The target was an archaeal DUF4258 domain-containing protein.

Target sequence: MKIIYTNHAEEKIAERKISKKTIEKSLTNPEVVLEGRGDVKIVHKLIRDKLLRIVYRLENDILVVITAYYTHPERYEE

Starting nanobody: QVQLQESGGGLVQAGGSLRLSCAASGSTSSIDLMGWYRQAPGKQRELVAVIMSGNTLYADSVKGRFTISRDNAKNTVYLQMDSLRPEDTAVYYCNALAGLLDPKEYWGQGTQVTVSS

The two are predicted to dock like this:
């Protein structure tokens, strides 16, 4: 499985301090995979007490990460 | 703007049940994920359950005991809590995400659940 990142994804994961290692582990061992609007897919992965959400699109056999974020308020812990 | 209002909390004995409700109002058309988190005294807020398009995910500590559901017509999410334990004691917060790619996150003010032994 080949994984690439859009410019938007690169900017957001850097801003949100989410490592590509964490994203790629979650993509290879997801807990839930959902269909989003259009042709996007969504991974939900529980990491400790937070939900990591990764939004991606498949283009042929290439997984294109569009964005990623936690749905838990990390800001209260920083 | 989205407003979330929780209800259904209270005091219950261990082994009992409660059903929490969270009604969303305002600009609700862009909400795609709703869920419940909880925070016990001295602990970090933790995920309990989330629901999107009928698909659910639960924290391990509540699997088999709690059920999340959503009434899309009422923009309301529910948490049915069965077989309650003292360690389930916490403030339960409703959460909503609007916008998939650059989400805005909304929180309710919380409802207290207290489970006595």
């Amino acid at each position: 499985m080949k994984i690439i990142y859009t410019n938007h994804a690169e900017e957001k994961i850097a801003e949100r301090k989410i490592s590509k290692k964490t994203i790629e582990k979650s993509l290879t061992n997801p807990e839930v995979v959902l269909e989003g609007r259009g042709d996007v897919k969504i991974v939900h992965k529980l990491i400790r007490d937070k939900l990591l959400r990764i939004v991606y699109r498949l283009e042929n056999d290439i997984l294109v990460v569009i964005t990623a974020y936690y749905t838990h308020p990390e800001r209260y812990e920083e | 703007q989205v407003q979330l209002q929780e209800s259904g909390g209270g005091l219950v004995q261990a082994g009992g049940s409660l059903r929490l409700s969270c009604a969303a109002s305002g600009s609700t058309s862009s909400i795609d994920l709703m869920g419940w988190y909880r925070q016990a005294p001295g602990k970090q807020r933790e995920l309990v359950a989330v629901i999107m398009s009928g698909n659910t995910l639960y924290a391990d500590s509540v699997k088999g005991r709690f059920t999340i559901s959503r009434d899309n017509a009422k923009n309301t999410v529910y948490l049915q809590m069965d077989s309650l334990r003292p360690e389930d004691t916490a403030v339960y917060y409703c959460n909503a995400l609007a916008g998939l790619l650059d989400p805005k996150e909304y929180w309710g003010q919380g409802t207290q659940v207290t489970v006595s032994s």

Nothing here was measured: all structures and binding effects are computational predictions.

The first candidate combined D32P in CDR1 with P103L in CDR3 (numbering is sequential along each chain). The binder's D32 had formed a salt bridge with target R53, and P103 had rested on target Y69. The pair weakened predicted affinity, so the starting nanobody remained the working design. No reliable bound structure emerged. Losing the salt bridge was a plausible cost, but the two effects could not be separated.

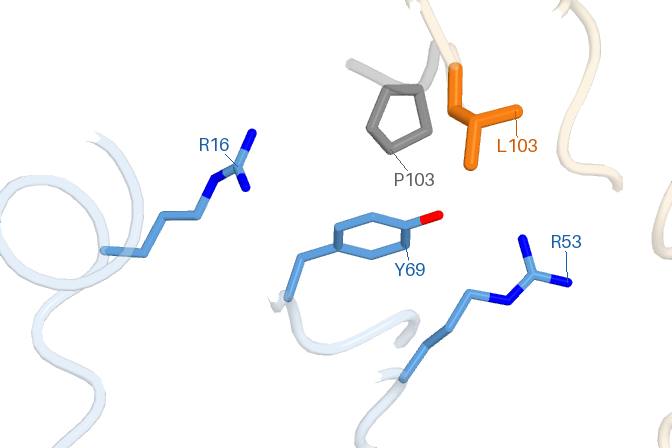
P103L, overlaid on the earlier design's pose near target R16, R53 and Y69, with the old side chain gray, the new one orange and target residues blue. Here and below, any dashes link polar atoms that lie close in one sampled model; some don't hold up in repeat predictions, and the text doesn't count them.

Next came L33P, at a CDR1 leucine that lay against target R53. Carrying it, the binder was predicted to bind worse than the working design. Its placement on the target was uncertain. Proline shortens the side chain and restricts the backbone, either of which may have disturbed the loop's fit.

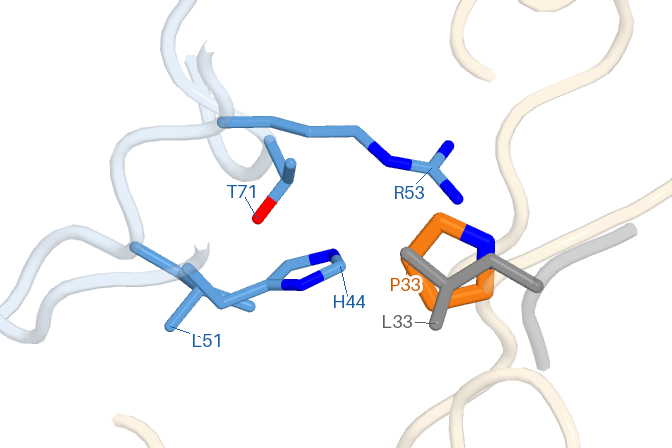
L33P beside target H44, L51, R53 and T71.

L57A and P103R were tried together. In CDR2, L57 had touched target E31, V32 and L51, while P103 had met target Y69. With these substitutions, the binder was expected to bind less tightly. New contacts could not be assigned, but alanine probably covered less of the hydrophobic strand surface, and arginine put a flexible, charged chain in place of a rigid ring.

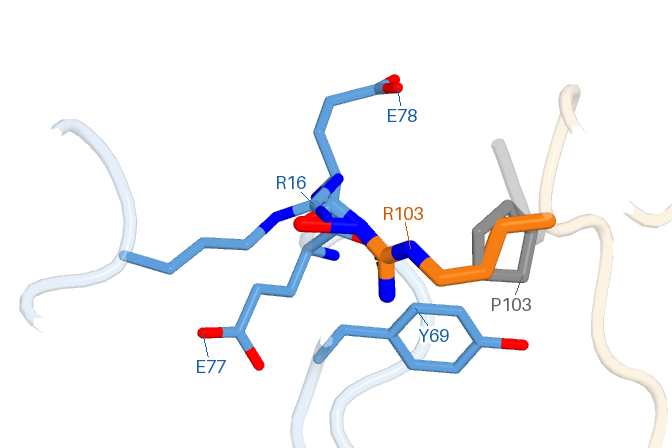
P103R with target R16, Y69, E77 and E78.

Another candidate paired L33P with S53Q in CDR2. The binder's L33 had contacted target R53, whereas its S53 had no steady partner. The predicted effect was to strengthen binding, and this became the working design. P33 still met target R53, and Q53 reached target L34. Binder N55 shifted from target L34 to V32, while M52 lost target I42 and L100 lost target R53. Since L33P alone had been unfavorable, S53Q made the difference in this background, probably because glutamine could span a gap that serine could not.

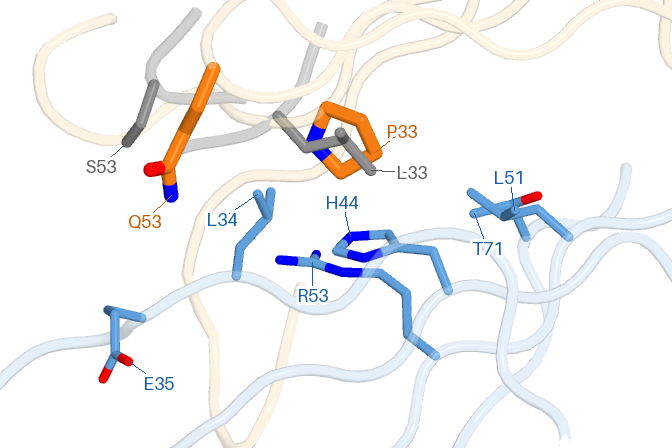
L33P and S53Q among target L34, E35, H44, L51, R53 and T71.

P103G removed the CDR3 ring that sat against target Y69. This candidate underperformed the working design in predicted binding and was set aside. It gave no trustworthy pose. Glycine offers an aromatic ring little to pack against, and it may also have loosened the loop.

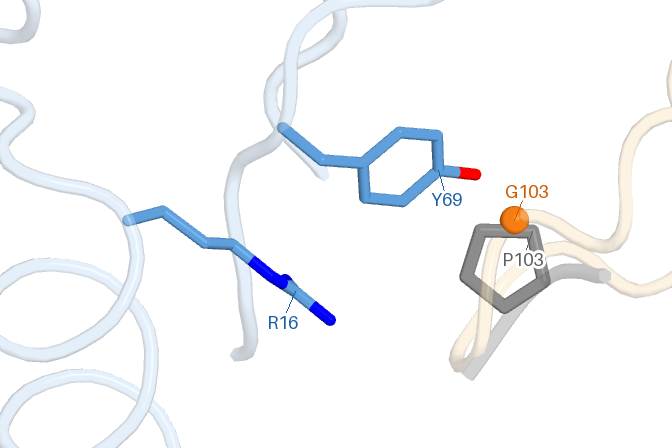
P103G near target R16 and Y69.

L57Y and L97A changed two leucines, the first then touching target E31, V32 and L46, the second, in CDR3, touching target T71. Predicted binding moved sharply downward, and the bound arrangement was unresolved. Tyrosine may have been too bulky or alanine too small, but neither was tested alone.

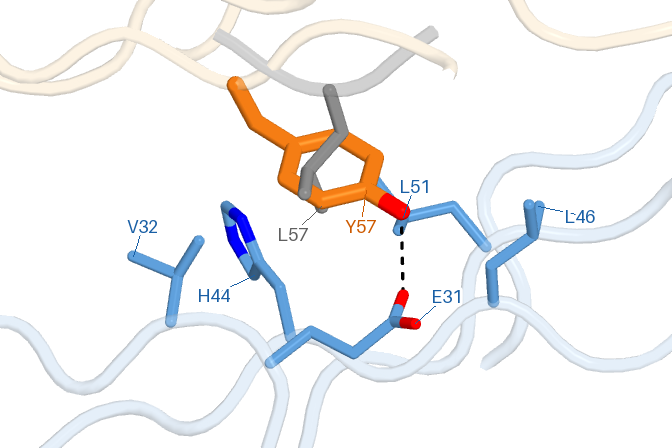
L57Y with target E31, V32, H44, L46 and L51.

M52I replaced a CDR2 methionine that lay against target L34 and H44. The substitution improved predicted affinity and was carried forward. I52 kept target H44 and exchanged L34 for V32 and L51. Elsewhere, binder L100 regained target R53 and E105 picked up target T71, while P33 lost target R53 and W107 lost target H72. The branched, less flexible isoleucine seemed to fit this largely hydrophobic patch of strands more snugly.

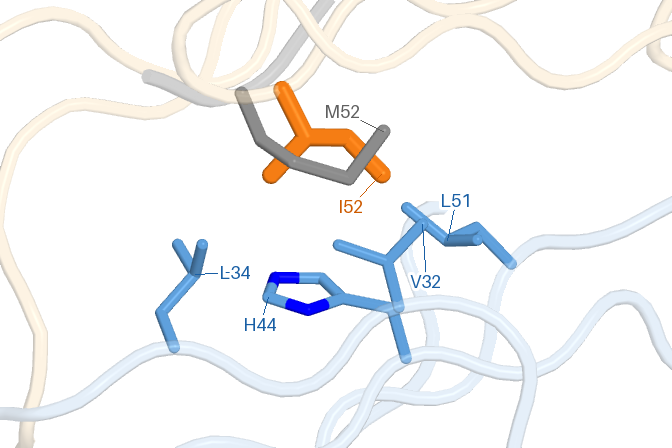
M52I among target V32, L34, H44 and L51.

E105F altered a CDR3 glutamate that touched target T71 and hydrogen-bonded to the backbone of target H72. Carrying it, the binder was predicted to bind far worse than the working design. No dependable structure showed where the ring went. Phenylalanine's side chain cannot make that hydrogen bond, and in this setting it apparently gained nothing sufficient in return.

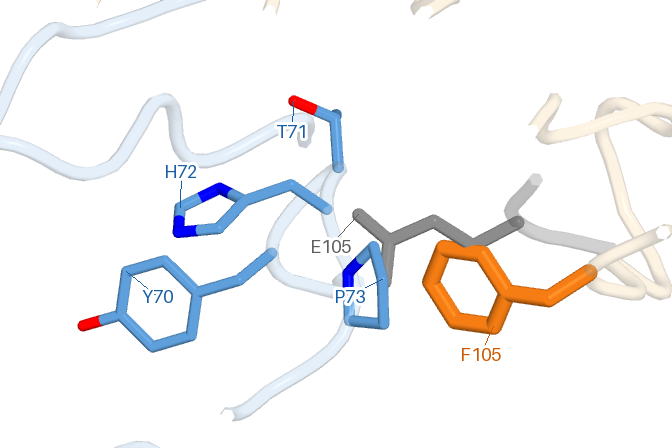
E105F beside target Y70, T71, H72 and P73.

L57I and L97I swapped two leucines for their isomer. L57 had contacted target E31, V32 and L46, and L97 had contacted target T71. With both, the binder was expected to bind much less tightly, and it could not be placed with confidence. Hydrophobicity hardly changed, which suggested that side-chain shape mattered at one or both sites.

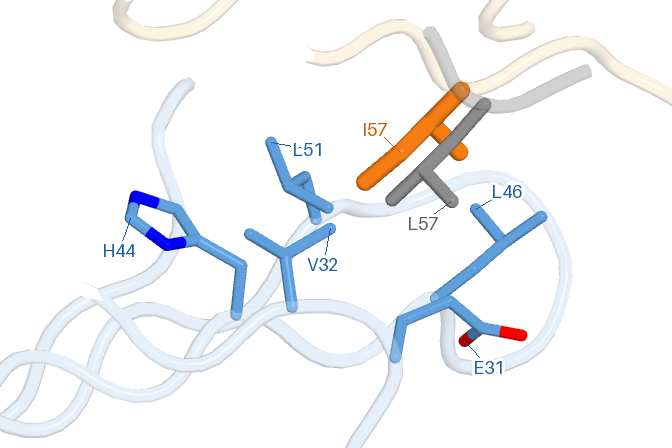
L57I with target E31, V32, H44, L46 and L51.

L57I was also combined with Q53K. Binder Q53 had rested on target L34, and L57 on target E31, V32 and L46. The computed effect was to weaken binding greatly. K53 kept target L34, while I57 kept target V32 and L46 but lost E31. Binder I52 also lost target L51, and E105 shifted its packing from target T71 to H72. Poorer CDR2 packing was a possible cause, though the added positive charge could also have contributed.

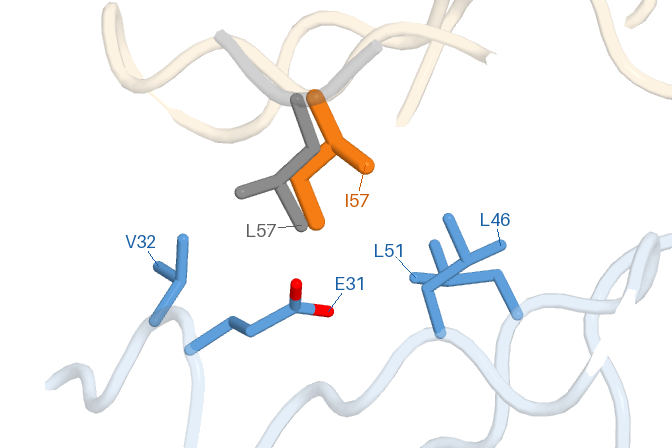
L57I near target E31, V32, L46 and L51.

N55I and L97D came next, at binder residues that touched target V32 and T71 respectively. This candidate fell far short of the working design in predicted binding, and its contacts could not be established. Partly burying an aspartate where leucine had packed could have been costly, as could forcing a branched residue into the CDR2 turn.

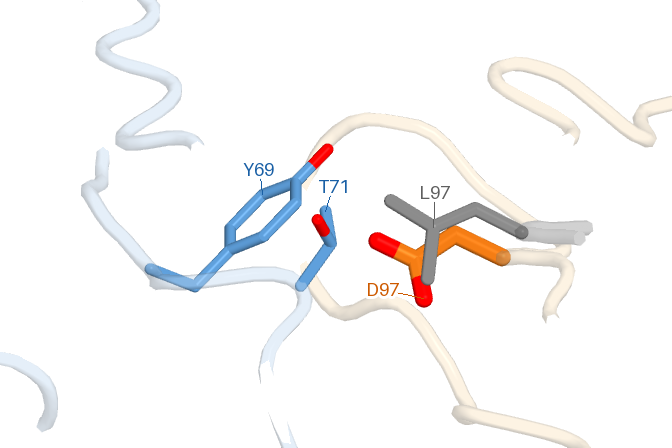
L97D beside target Y69 and T71.

I52M and Q53E changed neighboring CDR2 residues. I52 had met target V32, H44 and L51, and Q53 had met target L34. Predicted binding dropped steeply, with no convincing pose. Restoring methionine presumably gave up the earlier gain, and glutamate may have been unwelcome beside the target's hydrophobic L34 and acidic E35.

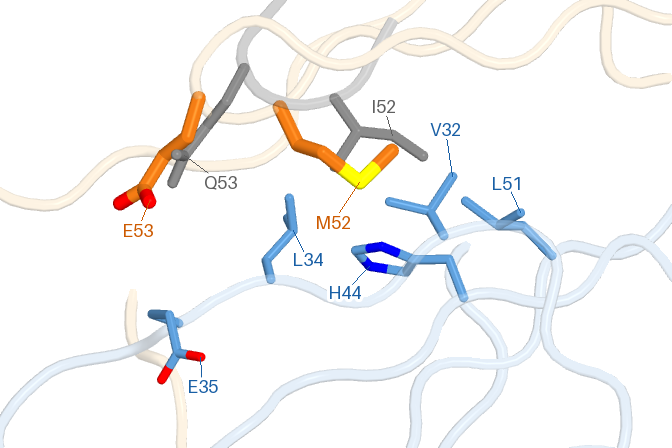
I52M and Q53E among target V32, L34, E35, H44 and L51.

L57F was paired with G99S in CDR3. L57 had covered target E31, V32 and L46, while G99 only grazed target R53 and Y69. The substitutions greatly weakened predicted affinity, and the binding geometry was left unclear. An aromatic ring may have crowded the leucine's site, or serine may have disfavored a backbone shape that glycine allowed.

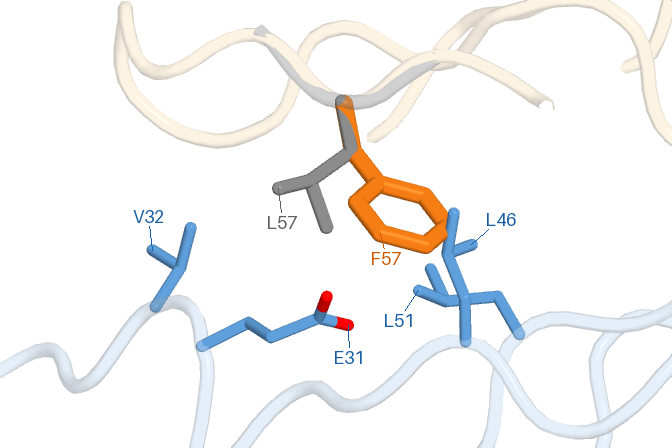
L57F, overlaid on the earlier design's pose, with target E31, V32, L46 and L51.

I52V and Y58R altered the binder isoleucine that contacted target V32, H44 and L51 and a CDR2 tyrosine that just brushed target L46. Carrying both, the binder was predicted to bind worse than the working design. V52 touched target L34 and H44 but no longer V32 or L51, and R58 stayed marginal. Valine thus had the same partners as methionine, suggesting that reaching V32 and L51 was isoleucine's advantage, although Y58R could have shared the blame.

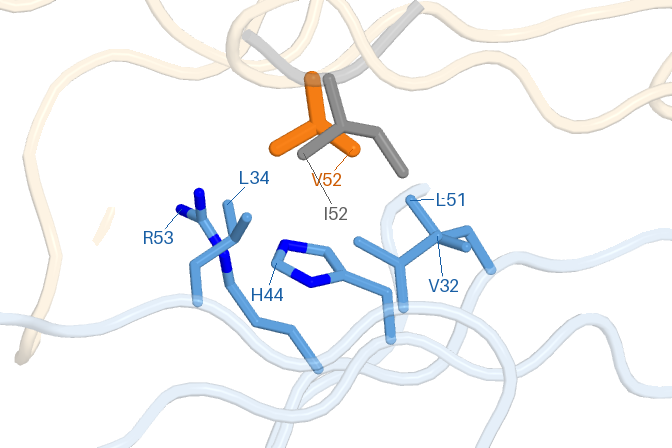
I52V with target V32, L34, H44, L51 and R53.

L97V and E105F were combined in CDR3. Both old residues had touched target T71, and E105 had hydrogen-bonded to the backbone of target H72. With this pair, the binder was expected to bind much more tightly, and it became the working design. V97 kept target T71, and F105 lay against target Y69, T71 and P73. Binder N95 gained a hydrogen bond to the backbone of target T71, L47 added packing against target D49, and W107 regained target H72. Because E105F alone had been strongly unfavorable, the ring evidently depended on L97V, perhaps because the smaller valine left it room to settle. L97V was never tested alone.

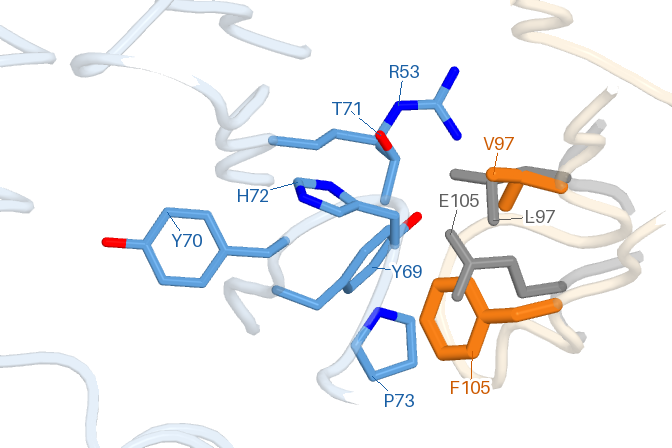
L97V and E105F among target R53, Y69, Y70, T71, H72 and P73.

N55S shortened a CDR2 asparagine that touched target V32. Its predicted effect was to leave binding about as it was, and it was not adopted. S55 still met target V32, suggesting that either small polar side chain could serve there.

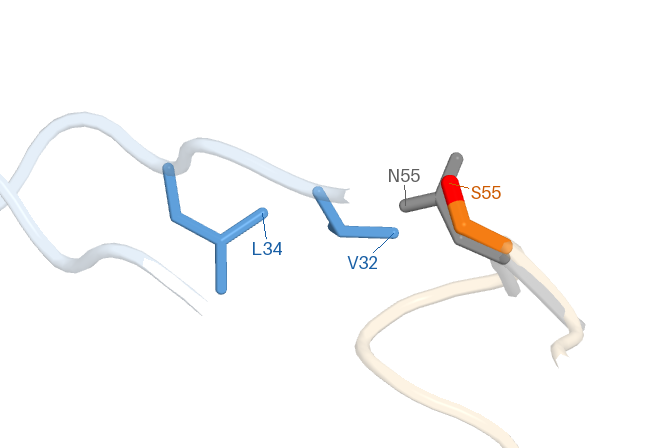
N55S beside target V32 and L34.

The best design overall carried L33P, M52I, S53Q, L97V and E105F. It was predicted to bind far better than the starting nanobody, with a confidently modelled interface.

Final sequence: QVQLQESGGGLVQAGGSLRLSCAASGSTSSIDPMGWYRQAPGKQRELVAVIIQGNTLYADSVKGRFTISRDNAKNTVYLQMDSLRPEDTAVYYCNAVAGLLDPKFYWGQGTQVTVSS

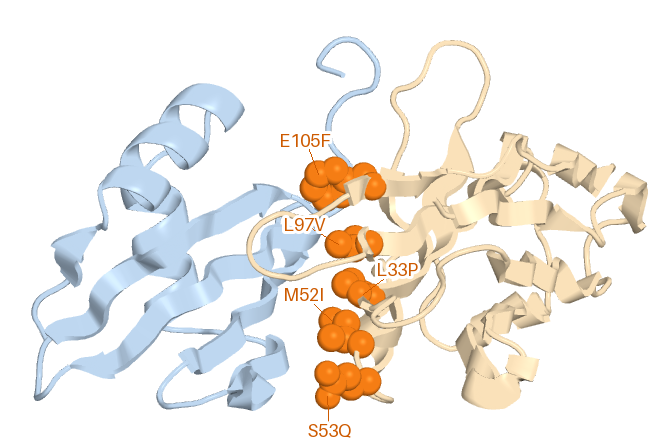
The whole final complex, with the target pale blue, the binder pale orange and side chains that differ from the start as orange spheres.

Taken together, the predictions favored closely fitted aliphatic side chains in CDR2, facing the target's strands. Isoleucine at binder position 52 reached target V32, H44 and L51, and leucine at 57 covered target E31, V32 and L46. Position 53 suited a long, neutral glutamine against target L34, while 55 accepted asparagine or serine. In CDR3, they favored valine at 97 together with phenylalanine at 105 against the target stretch from Y69 to P73, with proline at 103 resting on target Y69.

Other contacts in the final model were never probed individually. Binder D32 formed a salt bridge with target R53, L100 packed against target I42, R53 and V55 while its backbone hydrogen-bonded to target Y69, and L101 touched target V55. The framework also took part, with Y37 hydrogen-bonding to target T71 and L47 pairing backbones with target D49.

The predictions argued against glycine at binder position 103, P33 without Q53, and F105 with leucine still at 97. Every candidate that replaced L57, put a charge at 53, moved away from I52, or placed alanine, isoleucine or aspartate at 97 also fared worse, although each carried a second substitution. Substitutions that were unfavorable alone could still belong in a favored pair, so nearby binder positions are best judged together.